# Fitting a minibinder to a NADAR domain

The target was a NADAR domain-containing protein, or possibly a single domain of it. Its binding site spanned helices and loops, with aromatic side chains set among positively charged lysines.

Target sequence: MPYTGEILDFYSTKKPYGEFSNFGLFPITVDGKRWPTSEHYYQAHKYDIEELQERVRLAKSPYLAAKIGRDPKIPKRTDWLEVKDGIMWKALLAKFTEYDSLRELILSTGDSVIFEHTKNDCYWGDCGDRTGQNKLGKQLMMIRTMIIEGEL

Starting minibinder, 92 residues: SFDVDFDEIAKFKDMGDGIDKIMDSLDAIAEDEAKKGGVDFEESVAIELLLSDIFEDLNVIMQESKDMKEFVKKSKKFYKKAKKKVIKVARQ

A model of the two together, with the target as the first chain:
């Protein structure tokens, strides 16, 4: 299949493909605990202290979970930059394993190039202008490939 | 007053800092109104989901704004509506 370069943007849970957002209300079970969203899981694992992880897990919204995880007064685990991609990956694996509807949705994107399209994030997203690393979009496309190949 | 000073936000270099300031205001308003209504702010799922929804809307406004001037104009209009909704939900 030739690569077409068709672009698929997502960001807001209220817009098409918003289910791909970490703010999407798709609770996941990881390591025997229930997480209200993948955002809760990601933000909690910025800390290696169980009490802080629980504070994030019990946040009533992904907004509050992210607010805690962005608090500069709360020191992150020393290896955060080394592990954050793997932590996001583990959350996405759980999310796309648990929900058949999400598996069907991401398969429906075919060979589109998926972007987290936002000015607010240049690591996980595209920086708003495609100059960002788009790590979230890249992990989603890897999930899609794994589903196609029968590996997920 | 917990209200936002949009003249201060207009001086920020980063629209994201503006969003944070707006959300700090709405968080404080929601907490204050919940206390007046006998609602436990930290336990209210409705309040927190509304704040999360508002946060997402502000990020859409940022995405669609060409510059800080446009962001301030749009977010100020949005803030007036968001504040009313926060007060209404917090009193429930």
């Amino acid at each position: 299949m030739p690569y077409t370069g068709e672009i698929l943007d997502f960001y807001s849970t209220k817009k098409p493909y918003g289910e791909f957002s970490n703010f999407g209300l798709f609770p996941i079970t990881v390591d025997g605990k229930r997480w209200p969203t993948s955002e809760h899981y990601y933000q909690a694992h910025k800390y290696d202290i169980e009490e802080l992880q629980e504070r994030v897990r019990l946040a009533k919204s992904p907004y509050l979970a992210a607010k805690i995880g962005r608090d500069p007064k709360i020191p992150k685990r020393t290896d955060w930059l080394e592990v954050k991609d793997g932590i996001m990956w583990k959350a996405l694996l759980a999310k796309f394993t648990e929900y058949d509807s999400l598996r069907e949705l991401i398969l429906s994107t075919g060979d589109s190039v998926i972007f987290e399209h936002t000015k607010n994030d240049c690591y996980w997203g595209d920086c708003g202008d495609r100059t960002g690393q788009n790590k979230l979009g890249k992990q989603l496309m890897m999930i899609r490939t794994m589903i196609i190949e029968g590996e997920l | 007053s917990f209200d936002v000073d949009f003249d201060e936000i207009a001086k920020f270099k980063d629209m994201g800092d503006g969003i944070d300031k707006i959300m700090d205001s709405l968080d404080a308003i929601a907490e204050d109104e919940a206390k007046k209504g006998g609602v436990d702010f930290e336990e209210s799922v409705a309040i927190e989901l509304l704040l999360s929804d508002i946060f997402e809307d502000l990020n859409v406004i940022m995405q669609e704004s060409k510059d800080m001037k446009e962001f301030v104009k749009k977010s100020k209009k949005f803030y007036k509506k968001a504040k009313k909704k926060v007060i209404k939900v917090a009193r429930q």

The structures were computed, and every verdict on binding is a prediction drawn from them, not a measurement.

At the start, the binder's helix 3 ran from target K60 and L64, past F23 and K14, to the loop around K119. Helix 2 met target Y63 and K67. Each design was built on, and compared with, the best so far, called the incumbent.

## Helices 2 and 3 across the site

The first design, E56D+Q63R, was strongly disfavored by the calculation. Binder E56 had hydrogen-bonded to target T13 and rested against F23, while binder Q63 had bonded to target H117 and K119. The variant could not be placed reliably on the target. A shorter acid may have fallen short of T13, or arginine may have been repelled by K119, but neither change was tested alone.

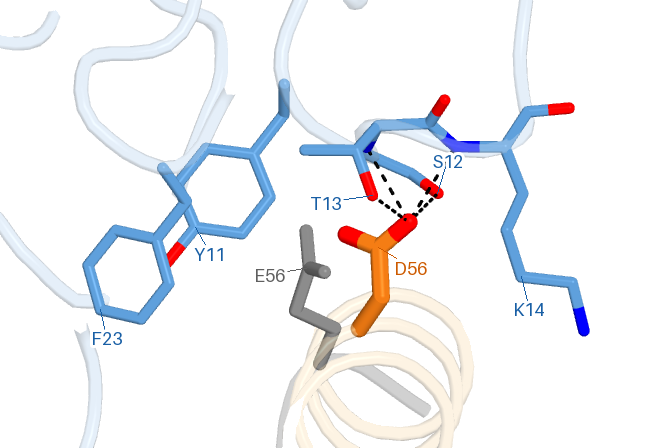
E56D near target T13, K14 and F23, with the old side chain in gray, the new in orange and target residues in blue. Dashes in these pictures mark polar contacts in a single prediction; the text goes by what most predictions agree on, which may be fewer bonds.

D20S, in helix 2, was predicted to destabilize the complex. The aspartate had only grazed target R70, and serine made no lasting contact. Opposite charges attract at a distance, so even that loosely placed acid may have helped.

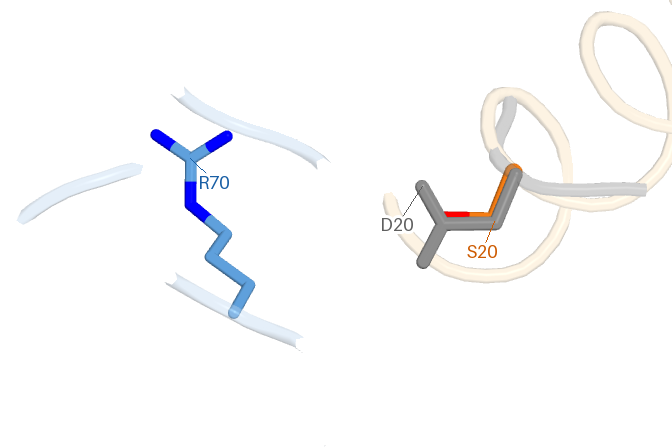
D20S beside target R70.

Q63E, late in helix 3, was favored by the calculation and became the incumbent. Glutamate gave up target H117, kept the backbone-mediated bonds with K119, lay against Y11 and hydrogen-bonded to T118. Binder V60 and E64 also picked up target K15, and the backbone of binder D53 bonded to target K14. A negative charge plausibly suited these lysine-rich loops.

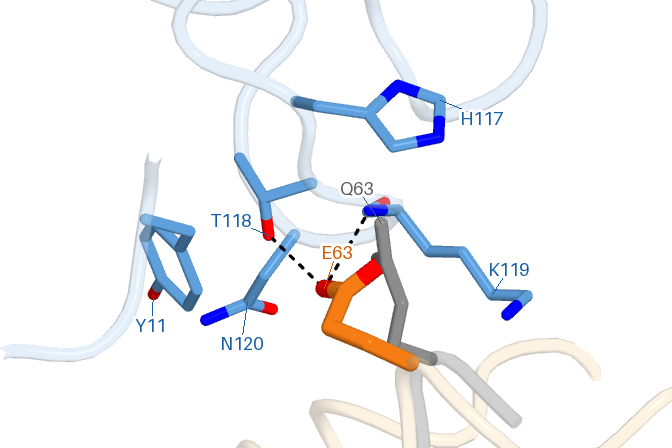
Q63E among target Y11, H117, T118 and K119.

E63M left the binder about as likely to bind, by the model, so glutamate stayed. Methionine lost the hydrogen bonds but settled against target H117, T118 and K119. Its flexible, nonpolar chain apparently compensated through packing, suggesting that charge was not essential here.

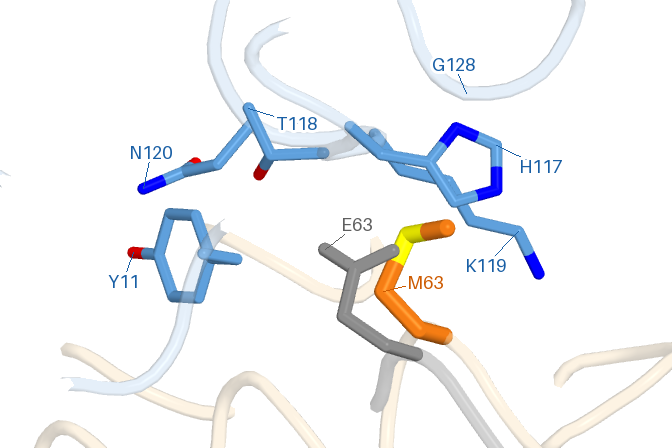
E63M with target Y11, H117, T118 and K119.

S52T, in the middle of helix 3, made binding less likely, by the model. Serine had brushed target S61, P62 and Y63, whereas threonine hydrogen-bonded to S61 and pressed against Y63. Those added contacts do not explain the setback, though threonine's branched side chain is generally awkward in a helix.

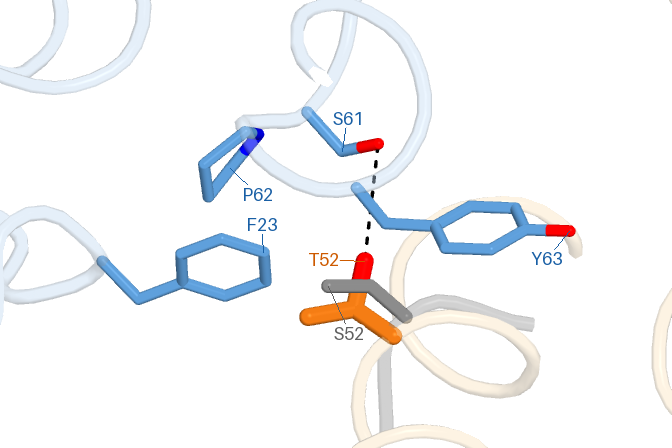
S52T facing target F23, S61, P62 and Y63.

## The loop before helix 3, and the helix itself

S44D was predicted to stabilize the complex and joined Q63E in the incumbent. Neither residue at this loop position held a steady contact with the target, but nearby binder E42 gained packing against target L64. The aspartate may have adjusted the loop or added long-range attraction to the positive site.

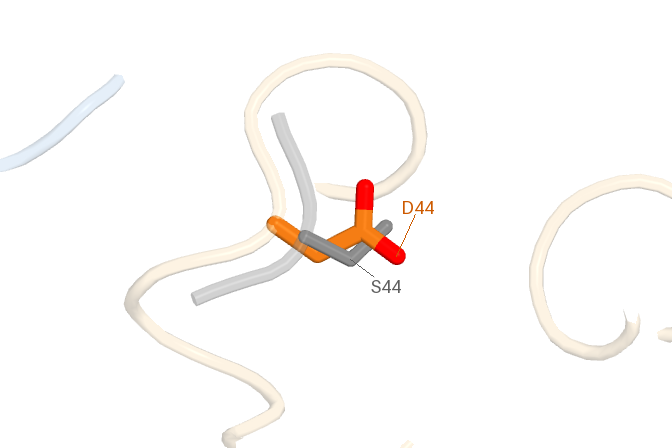
S44D, with no target residue near enough to draw.

The calculation strongly disfavored E42D+D53Q. Binder E42 had formed a salt bridge with target R55 and leaned on L64, but the shorter aspartate merely skimmed target K60. Neutral Q53 lost the salt bridge and backbone bond to target K14. Packing also thinned elsewhere, although binder N59 gained a bond to target N120. Losing either charge pair could have mattered.

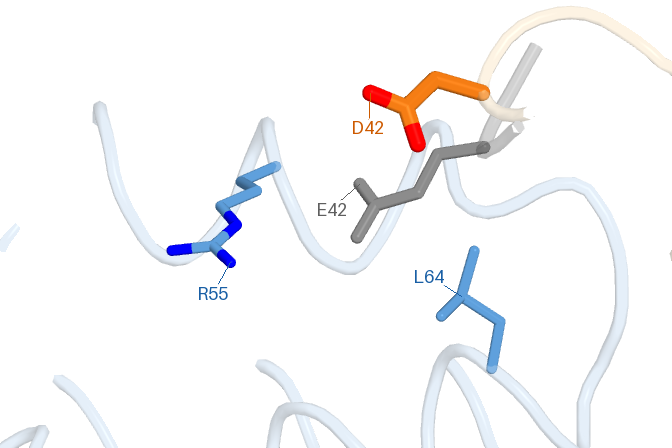
E42D near target R55 and L64.

E63M, tried again with D44 present, left predicted stability essentially unchanged and was not kept. This time methionine touched target Y11 as well as H117, T118 and K119, while binder E56 lost its packing against target K14. Once more, nonpolar contact seemed able to replace glutamate's hydrogen bonds.

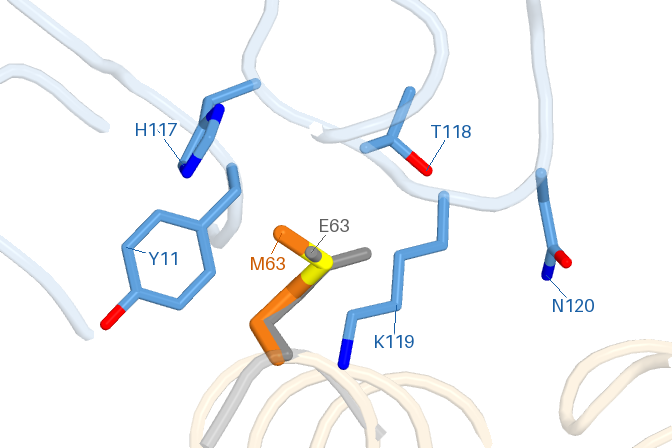
E63M alongside target Y11, H117, T118, K119 and N120.

E48L+F55R made the binder far less likely to bind, by the model. Binder E48 had lain along target K60 and L64, and binder F55 against target F23 and Y63. No trustworthy arrangement emerged for the variant. Putting a charge into that aromatic cluster is a plausible cause, but the leucine's share is unknown.

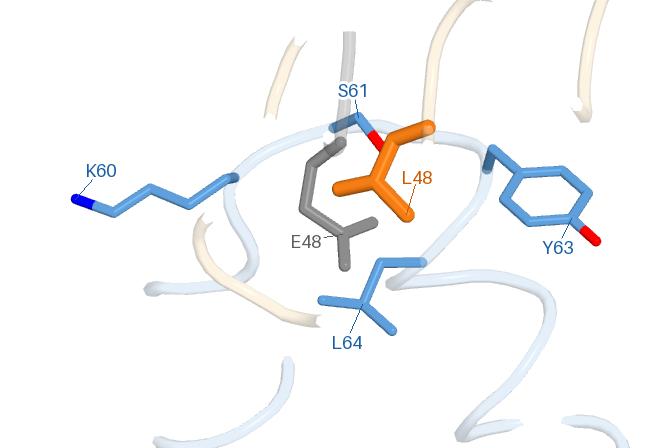
E48L near target K60, S61, Y63 and L64.

E42Y+E43Q was predicted to destabilize the complex. The binder's loop glutamates had paired with target R55 and K60, respectively, and neither neutral replacement kept a stable contact. This edge of the interface probably relied on charge pairing.

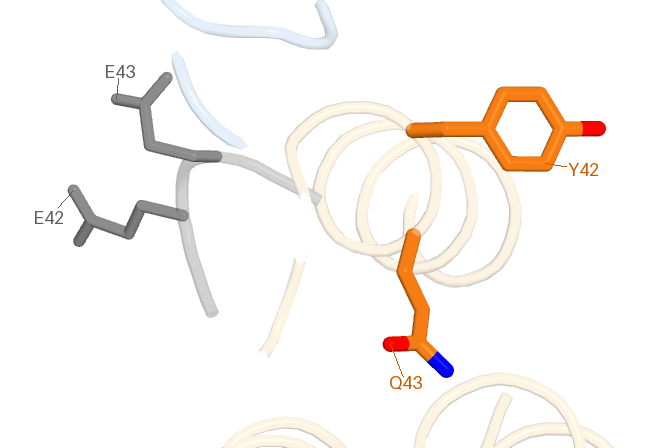
E42Y+E43Q, with the old binder overlaid on the new pose and no target residue close enough to draw.

E48H was neither favored nor disfavored by the calculation, and the incumbent stood. Histidine rested on target K60 and L64 as glutamate had, though binder E42 slipped off L64. Position 48 seemed to need packing more than a negative charge.

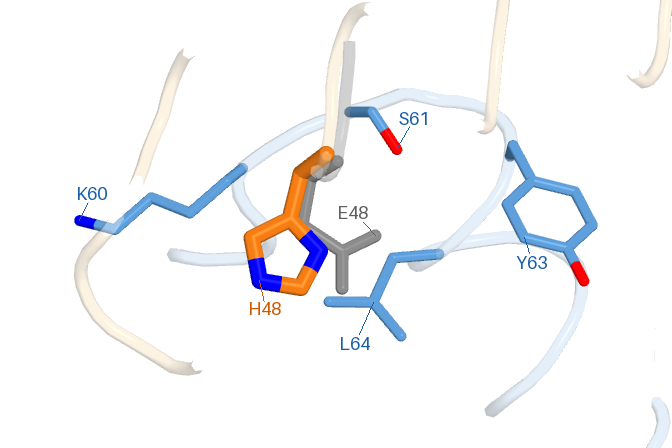
E48H beside target K60, S61, Y63 and L64.

## Helix 2 opposite target Y63 and K67

D27R+E43D was disfavored by the calculation. Binder D27 had packed against and hydrogen-bonded to target Y63 while forming a salt bridge with K67. Arginine instead put a like charge beside that lysine, which found a partner in binder D24. The shortened D43 no longer reached target K60, and binder L51 left target Y63. Repulsion and lost reach may both have contributed.

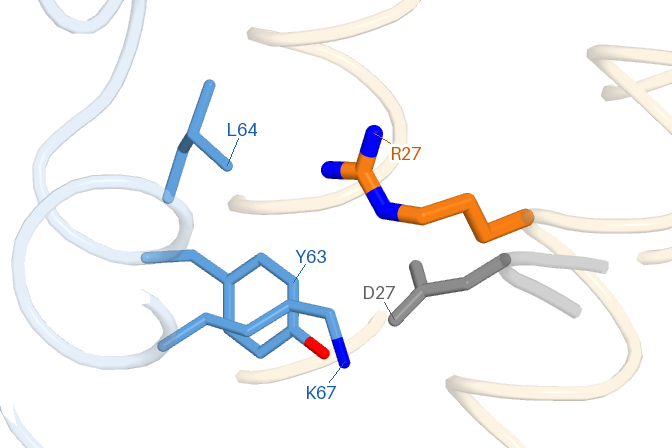
D27R opposite target Y63, L64 and K67.

G16Y+D27V was predicted to destabilize the complex greatly. The new tyrosine hydrogen-bonded to target R70 and touched N120, but valine scarcely met target Y63 and could not pair with K67. Binder D24 again took up that salt bridge, while other packing on target Y63 and L64 fell away. The tyrosine's own effect could not be separated from these losses.

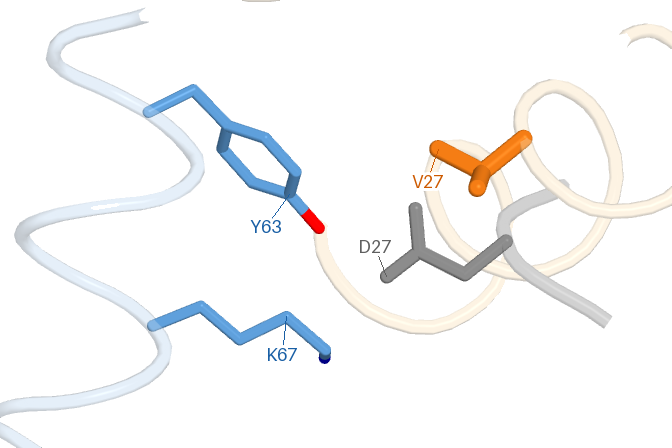
D27V next to target Y63 and K67.

With D27E+S65E, binding became much less likely, by the model. Binder E27 preserved the bonds to target Y63 and K67, and binder E65, in the loop after helix 3, kept its backbone bond to target K119. The local contacts therefore do not explain the drop. Farther off, binder E43 lost target K60, and binder E42 and E48 lost target L64, so the longer side chains may have shifted the binder.

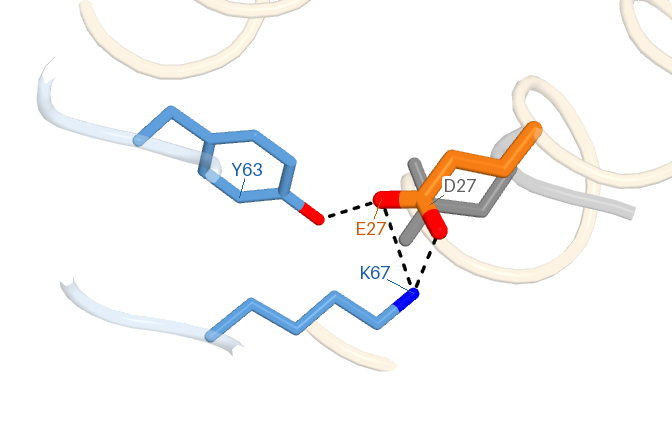
D27E next to target Y63 and K67.

## Polar positions along helix 3

E48Q+S52N was favored by the calculation, and both changes entered the incumbent. Glutamine retained the packing on target K60 and L64. Where serine had made only glancing contact, asparagine fitted against target S61, P62 and Y63 and hydrogen-bonded to the Y63 backbone. Binder D27 also gained packing on target K67. Asparagine's amide plausibly suited that stretch of backbone, but neither change was isolated.

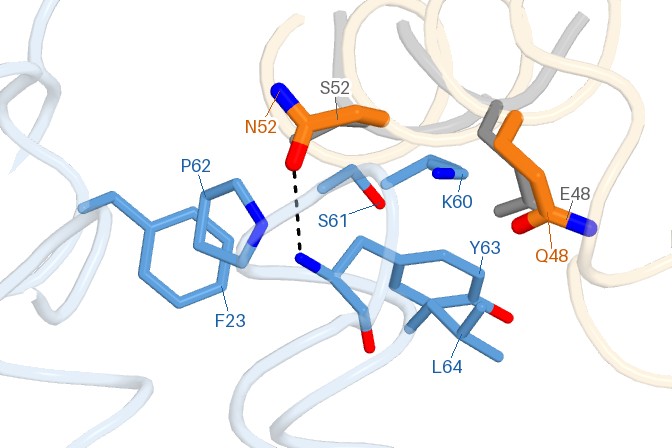
E48Q+S52N with target F23, K60, S61, P62, Y63 and L64.

E63N made little difference to predicted stability and was not carried forward. Asparagine stayed against target Y11 and bonded to the backbone of H117 and K119, giving up T118. Binder N52 gained contact with target F23, while binder E56 lost packing on target K14. The exchanges appeared to balance.

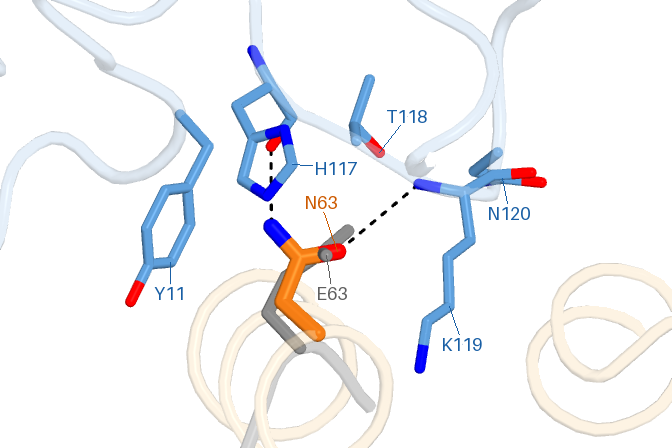
E63N among target Y11, H117, T118 and K119.

## The whole interface

The best design overall carried S44D+E48Q+S52N+Q63E. The calculation strongly favored it over the start, and its interface was predicted with confidence.

Final sequence: SFDVDFDEIAKFKDMGDGIDKIMDSLDAIAEDEAKKGGVDFEEDVAIQLLLNDIFEDLNVIMEESKDMKEFVKKSKKFYKKAKKKVIKVARQ

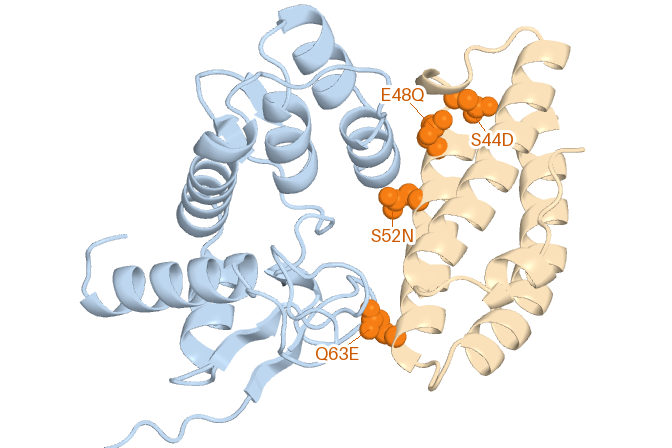
The final complex, with the target in pale blue, the binder in pale orange and side chains that differ from the start as orange spheres.

The predictions favored a binder with a hydrophobic center ringed by acids. Binder M23, L51 and F55 covered target Y63, with F55 also meeting target F23. Around them, binder D27 paired with target K67, E42 with target R55, E43 with target K60, D53 and D57 with target K14, and E64 with target K15. Binder E56 hydrogen-bonded to target T13, and the backbone around the end of helix 3 held target K119.

The model also preferred aspartate to serine at binder positions 20 and 44, despite little direct contact, and favored asparagine at 52 together with glutamine at 48. Position 48 also tolerated histidine, while glutamate, methionine and asparagine served about equally at 63.

By these predictions, threonine at 52 is best avoided. With less certainty, because the changes came in pairs, so are shortening or neutralizing the interface acids, replacing D27 even with glutamate, and placing arginine at binder positions 27, 55 or 63.